Designing a minibinder against a Sushi domain-containing protein

A site built largely from β-strands poses a double chemical problem. A binder must satisfy backbone groups that would otherwise hydrogen-bond to water, while fitting its side chains among greasy, polar and charged neighbours. Here that site belongs to a Sushi domain-containing protein, and the binder has 65 residues.

Target sequence: MNTPFISAENKDFISRCCYRELLQQVIQINFEEFDLEIGYDSLTVGDGGQVGDSRTIILVLTGSFVPDLIVSMSHQMWLHLQSDESVGSIGFKINYKEIDKESCGDPGTPLYGFQEGSGFLNGNVLRFECQFGFELIGERTITCQNNNQWSANIPMCICEYLDLQSMGEYVQ

Starting binder: DDDDDRASIDLNDAERSPDGLSFREEEEIDDDGRRRRVWIILITAGSSSLSLVIEFRRRRRRRRR

Predicted starting complex, target first:
Amino acid sequence: MNTPFISAENKDFISRCCYRELLQQVIQINFEEFDLEIGYDSLTVGDGGQVGDSRTIILVLTGSFVPDLIVSMSHQMWLHLQSDESVGSIGFKINYKEIDKESCGDPGTPLYGFQEGSGFLNGNVLRFECQFGFELIGERTITCQNNNQWSANIPMCICEYLDLQSMGEYVQ
Amino acid sequence: DDDDDRASIDLNDAERSPDGLSFREEEEIDDDGRRRRVWIILITAGSSSLSLVIEFRRRRRRRRR
């Protein structure tokens, strides 16, 4: 097993503790598709290995708006899906990967928008802007919190037309 | 990118268990007598850095009798 060397500023970790071949990692999930029937289907995402423990819930998800990424605080994440098997929804498609602890992951960039920032570690801040002609809806800045969640979802960039009621409609 | 490294989990794939992924399916009856399905997935970080895909899809609306 090959272990990377720690830089000089971390010399105490090299000399005193066993340097682990692995840094402890956390779980990142990203949604490619998401469409659950409100009131009938829900996906609950939790932290750790105590599946279904309400004290460890990160988020409860339903509806057709694709969620932003979710990152666990521990090396385990649980998903609990409840469905009544009624007609309607597409379901979901999730990509999962492991990332370094104390990070929130790259939340992406809104369509017709831009992301600026120095990184995705706890304490880092991202700032968003929209292309000319688009209005930013949501938070212009978000902060990676110590629970590995961004302080808010990334914003949306919506065309500045008078027909703003269509913001809630989904392209079909 | 990598079709060999991807996994998908169907509604009926209760026994699929790649490294770091535990999957269980249960069925419940609510107060109205309706059947509900519960799917439980536990993801554990390990020494393997695989990107995996978890897919939940409704295949069809066949009535069950």

All structures and outcomes here are model predictions, not experimental results. Initially, the binder's third strand pairs with the target's backbone from Met77 to Ser83, and its fourth with target Phe92 to Tyr96. Each mutant is made from, and compared with, the best binder so far, called the working design.

Ile40→Trp with Ile41→Gln is predicted to give a worse binder. In the third strand, Ile40 rests against target Val51 and His80, while Ile41 packs and pairs backbones with target Leu79. The mutant cannot be placed reliably, so its contacts are unknown. Added bulk or a buried polar amide could be responsible.

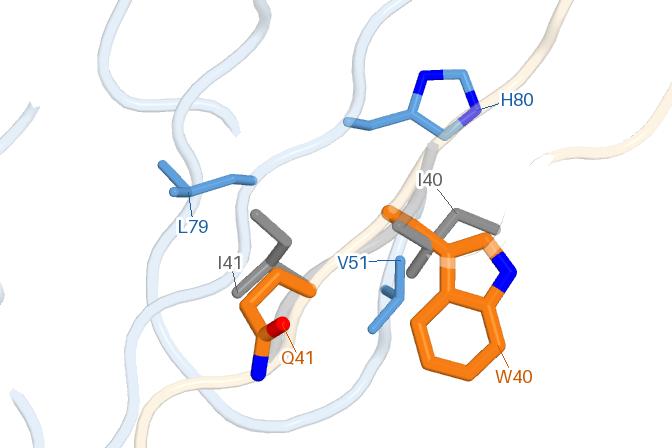
Ile40→Trp and Ile41→Gln near target Val51, Leu79 and His80, with old side chains gray, new ones orange and target residues blue. The close-ups each come from a single predicted structure, whose polar contacts are dashed; the text goes by what most predictions agree on, which may be fewer bonds.

Should the binder carry Trp39→Tyr, Phe56→Met and Arg61→Trp, its predicted affinity holds steady. Positions 39 and 56 keep their backbone bonds and packing against target Leu81, but let go of target Ser83 and Gly91. Trp61 reaches target Glu85 and Ser86, perhaps compensating. The starting design stays.

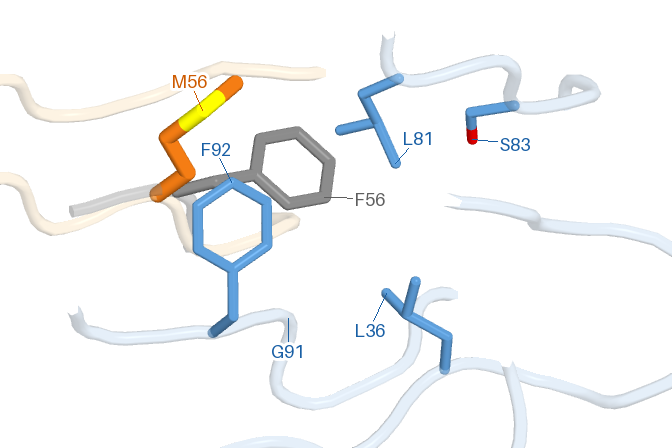
Phe56→Met among target Leu36, Leu81, Ser83, Gly91 and Phe92.

For this binder, Gly46→Thr with Arg59→Ile is predicted to help binding. Loop residue Gly46 bonds to target Glu98 through its backbone. Threonine adds a side-chain hydrogen bond, and the backbones of binder Ser47 and Ser48 join in. Position 59 makes no lasting contact either way, so the bonding around Glu98 is the likelier cause. Both mutations are kept.

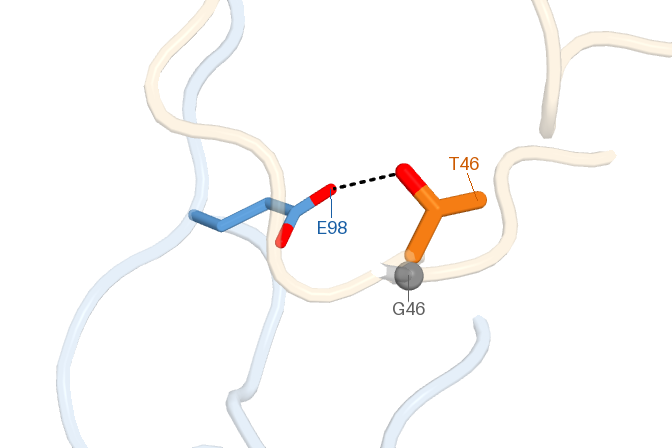
Gly46→Thr beside target Glu98.

Next is the binder carrying Phe56→Tyr and Arg58→Pro, which outperforms the working design in modelled binding. Tyr56 keeps the ring against target Leu81 and Phe92, reaches target Leu36, and hydrogen-bonds to target Ser83. Pro58 trades arginine's polar contacts, including a salt bridge to target Asp41, for packing against target Gly91. The new hydroxyl and a stiffer loop may each contribute, and both mutations go forward.

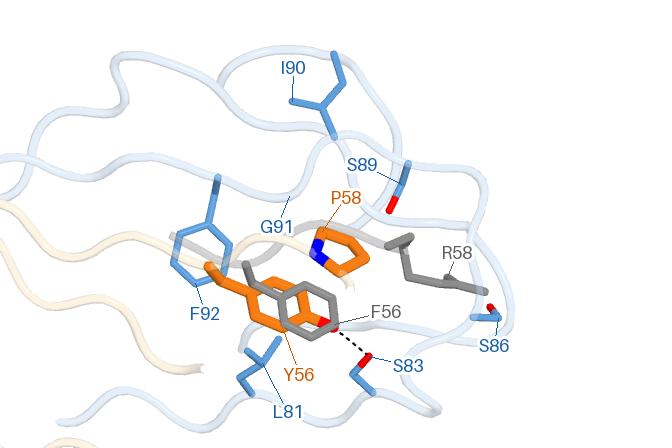
Phe56→Tyr and Arg58→Pro near target Leu81, Ser83, Gly91 and Phe92.

In silico, Ile9→Leu with Asp13→Glu should not alter affinity. These conservative changes, in the first strand and a loop, involve no persistent target contact before or after. Neither is kept.

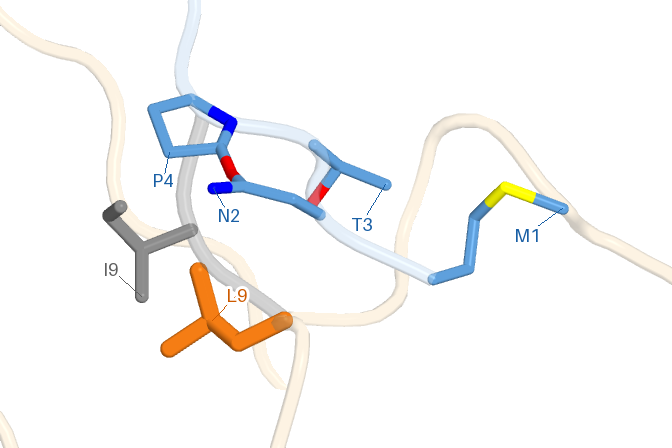
Ile9→Leu near target Met1 to Pro4, with the old binder overlaid on the new pose.

As for Glu28→Lys with Ile43→Val, the mutant is predicted to bind more loosely. Second-strand Glu28 only grazes target Gln82, and lysine finds no stable partner. Val43 retains isoleucine's contacts with target Ile27, Met77 and Tyr96, but binder Leu21 and Ile54 come off Tyr96, suggesting a loosened hydrophobic cluster. The pair is dropped.

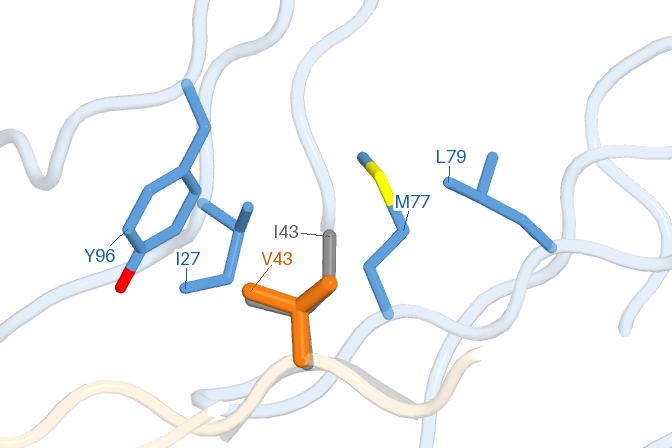
Ile43→Val among target Ile27, Met77, Leu79 and Tyr96.

Arg64→Leu is computed to be a neutral change and is left behind. Neither side chain engages the target from this position in the tail.

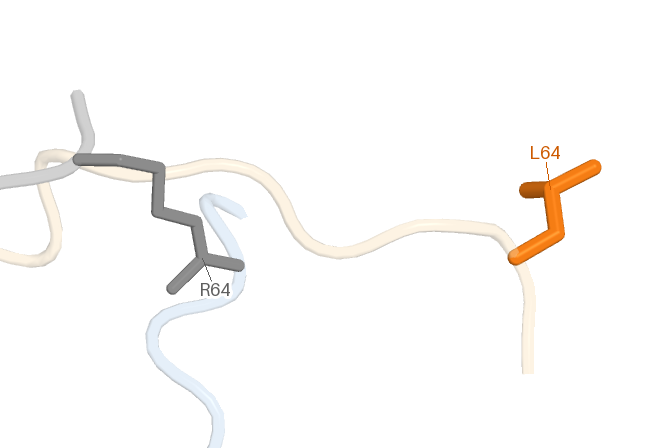
Arg64→Leu, with the old binder overlaid on the new pose and no target residue nearby.

Should the binder carry Arg61→Tyr, its affinity is expected to stay level. Arginine has no regular partner in this loop, and tyrosine merely brushes target Glu85 and Ser86. The working design stands.

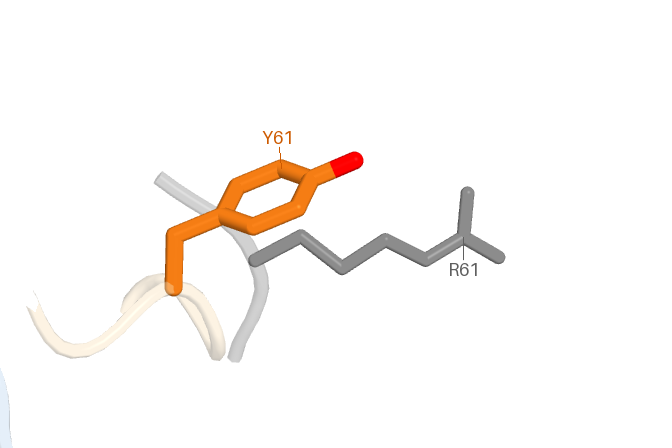
Arg61→Tyr, with no target residue close enough to draw.

For this binder, combining Trp39→Phe, Val53→Ile and Arg61→Tyr helps predicted binding. Phe39 stays on target Leu81 but leaves target Glu85. Ile53, like valine, lies against target Lys93, which loses its salt bridge to binder Glu55. Tyr61 skims target Val87 and is neutral alone, which points toward the strand mutations, though the contacts do not explain the gain. All three are kept.

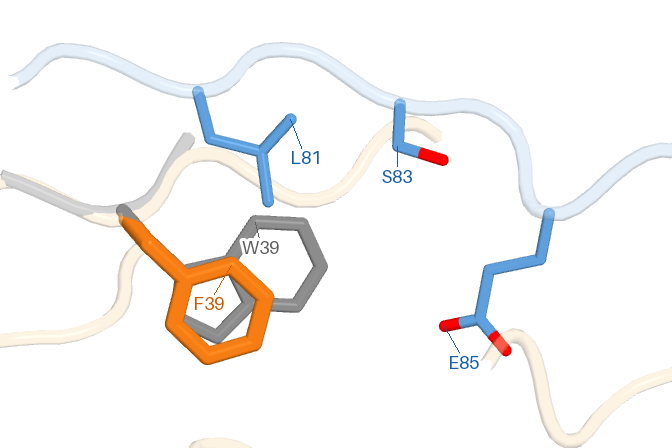
Trp39→Phe near target Leu81, Ser83 and Glu85.

Next is the binder carrying Leu50→Val and Glu55→Asn, which matches the working design in computed binding. Loop position 50 remains at the fringe of target Tyr96, while Asn55 has only glancing contact with target Lys93, where glutamate packs. That packing seems dispensable. Neither mutation is adopted.

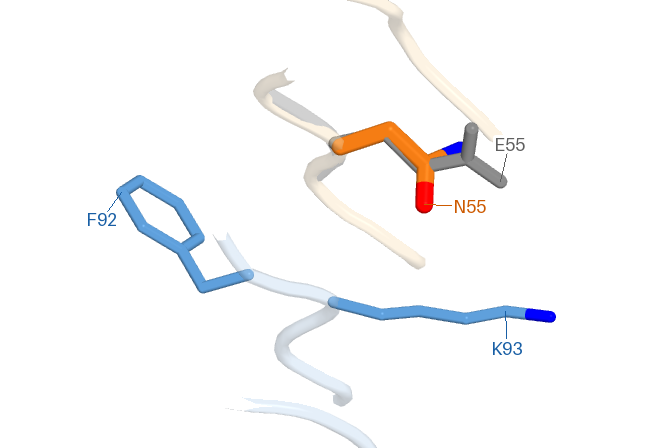
Glu55→Asn beside target Phe92 and Lys93.

In silico, Ile43→Val alone should lower affinity sharply, and it is rejected. Valine still meets target Ile27 and Tyr96 and pairs with target Met77, so the contact partners do not explain the drop. Valine is one carbon smaller and plausibly leaves this hydrophobic space underfilled.

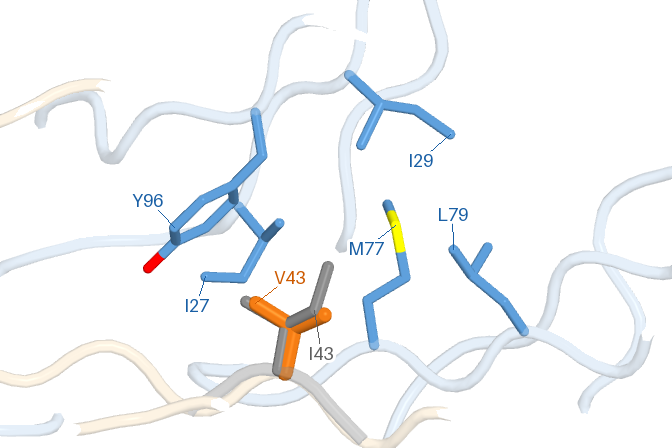
Ile43→Val among target Ile27, Ile29, Met77, Leu79 and Tyr96.

As for Ile43→Leu with Arg57→Tyr, modelled binding is looser. Leu43 adds packing against target Met77, but binder Leu21 and Ile54 lose target Tyr96. In the loop, Tyr57 forfeits arginine's salt bridge to target Glu33 and its bonds to the backbones of target Ile90 and Phe92. Either mutation could be costly, and neither is kept.

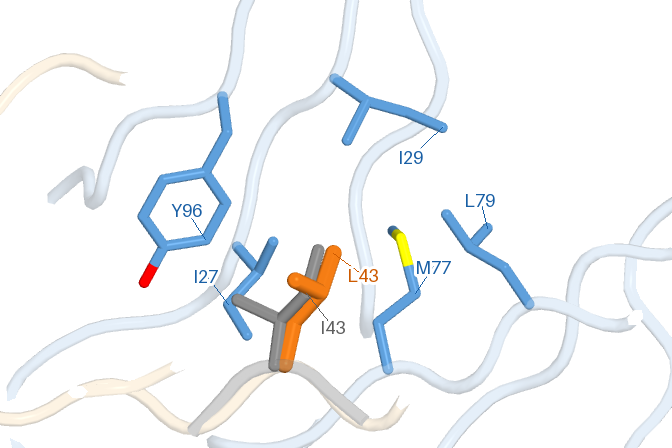
Ile43→Leu among target Ile27, Ile29, Met77, Leu79 and Tyr96.

Phe23→Val is predicted to give a better binder and joins the working design. Neither residue at this second-strand position holds a target contact, so the interface offers no explanation. An effect on the binder's own fold is possible.

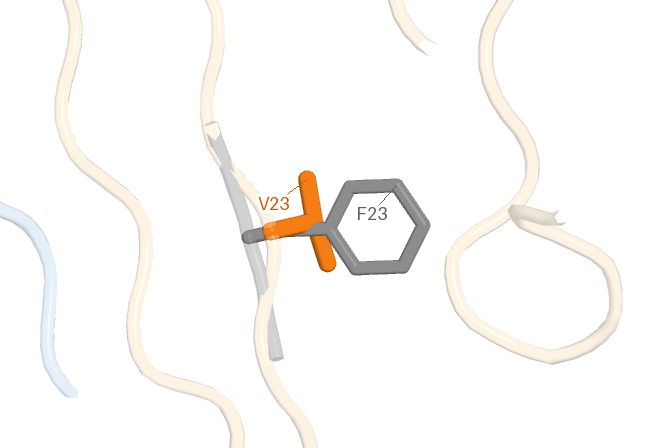
Phe23→Val, with no target residue within drawing range.

Should the binder carry Ile43→Leu and Ser49→Glu, its predicted affinity falls. Glu49 scarcely reaches target Glu98 from a previously unengaged loop position. Leu43 again gains packing against target Met77 as binder Leu21 and Ile54 leave target Tyr96, suggesting that leucine's different branching disturbs the cluster. Both are discarded.

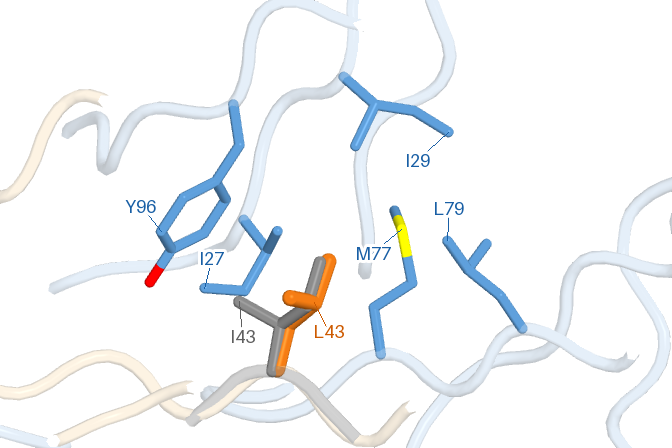
Ile43→Leu near target Ile27, Met77 and Tyr96.

For this binder, Val38→Ile with Ser49→Glu is modelled as binding-neutral. The longer third-strand side chain keeps target His80 and adds target Gln82, while Glu49 has no settled partner. Extra contact need not bring a benefit, and the working design is unchanged.

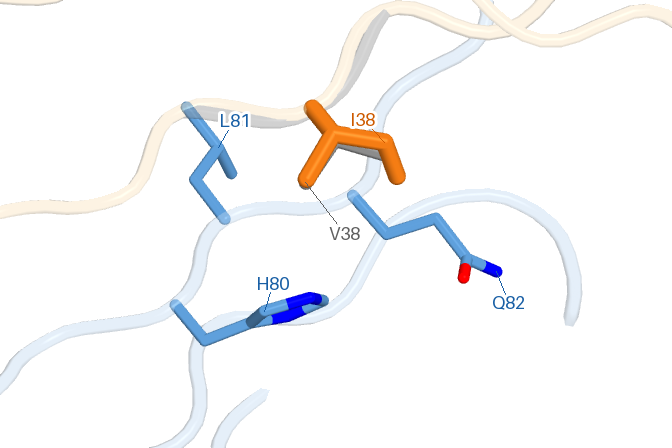
Val38→Ile beside target His80, Leu81 and Gln82.

Next is the binder carrying Ile43→Leu and Ala45→Val, which underperforms the working design in predicted binding. Val45 keeps alanine's loop contacts and adds target Val26 and Ile27. However, binder Ser48 loses its bond to target Glu98, and target Tyr96 again loses binder Leu21 and Ile54, as in the other Leu43 mutants. Neither mutation goes forward.

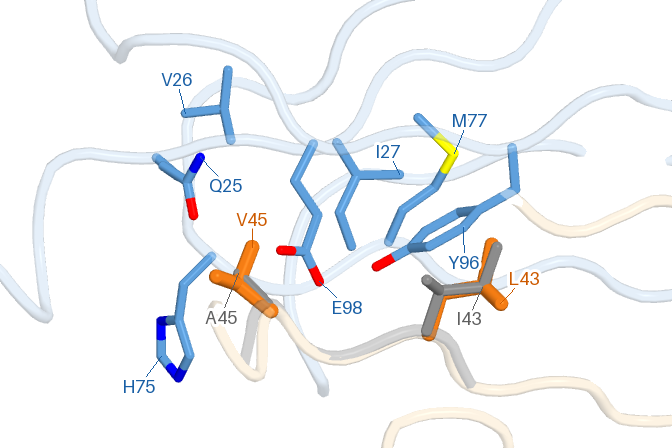
Ile43→Leu and Ala45→Val near target Gln25, Ile27, His75, Tyr96 and Glu98.

In silico, Arg6→Val with Ala45→Pro should lower affinity. Val6 gives up a loop salt bridge to target Glu32, though it also removes a like charge near target Lys93. Pro45, lacking an amide hydrogen, loses the backbone bond to target His75. Either loss may matter, and the pair is set aside.

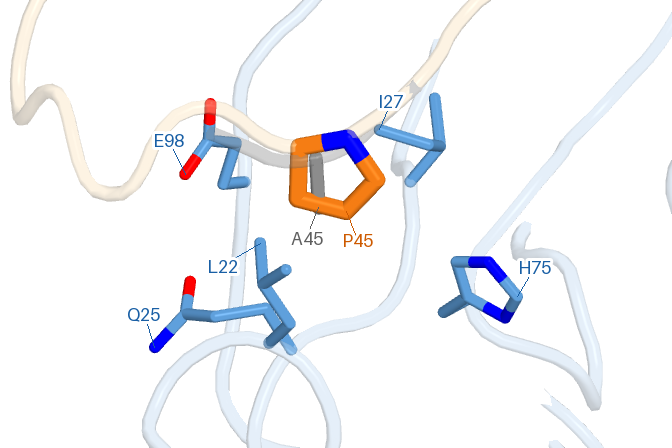
Ala45→Pro among target Leu22, Gln25, Ile27, His75 and Glu98.

As for Ser49→Glu alone, the mutant is predicted to bind just like the working design and is not kept. Neither residue holds on to the target. This implicates leucine in the earlier decline with Ile43→Leu and Ser49→Glu.

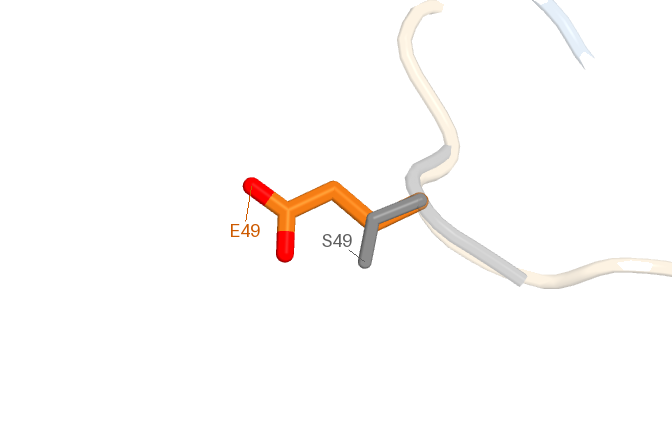
Ser49→Glu, with no target residue near enough to show.

The best design overall carries Phe23→Val, Trp39→Phe, Gly46→Thr, Val53→Ile, Phe56→Tyr, Arg58→Pro, Arg59→Ile and Arg61→Tyr. It is predicted to bind far better than the start, with a confidently modelled interface.

Final binder: DDDDDRASIDLNDAERSPDGLSVREEEEIDDDGRRRRVFIILITATSSSLSLIIEYRPIRYRRRR

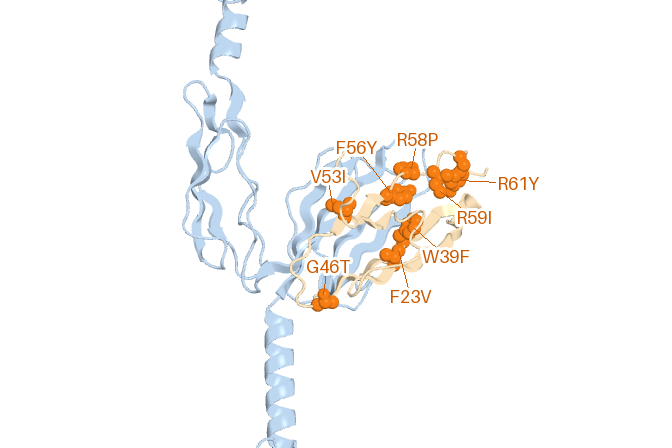
The final complex, with the target pale blue, the binder pale orange and side chains that differ from the start as orange spheres.

The predictions favor a binder whose strands pair with the target's backbone through positions 37, 39, 41 and 43, and through 52, 54 and 56. The clearest side-chain preference is isoleucine at 43, against target Ile27 and Tyr96, with binder Leu21 and Ile54 also covering that tyrosine. Aromatic rings at 39 and 56 suit target Leu81.

Around this core, the predictions favor hydroxyls with polar partners: Thr46 for target Glu98 and Tyr56 for target Ser83, though each arrives with a companion mutation. They disfavor shortening or rebranching Ile43. On the less direct evidence of paired mutations, they also argue against bulk at 40 with polarity at 41, proline at 45, and removing the binder arginines that meet target Glu32 and Glu33.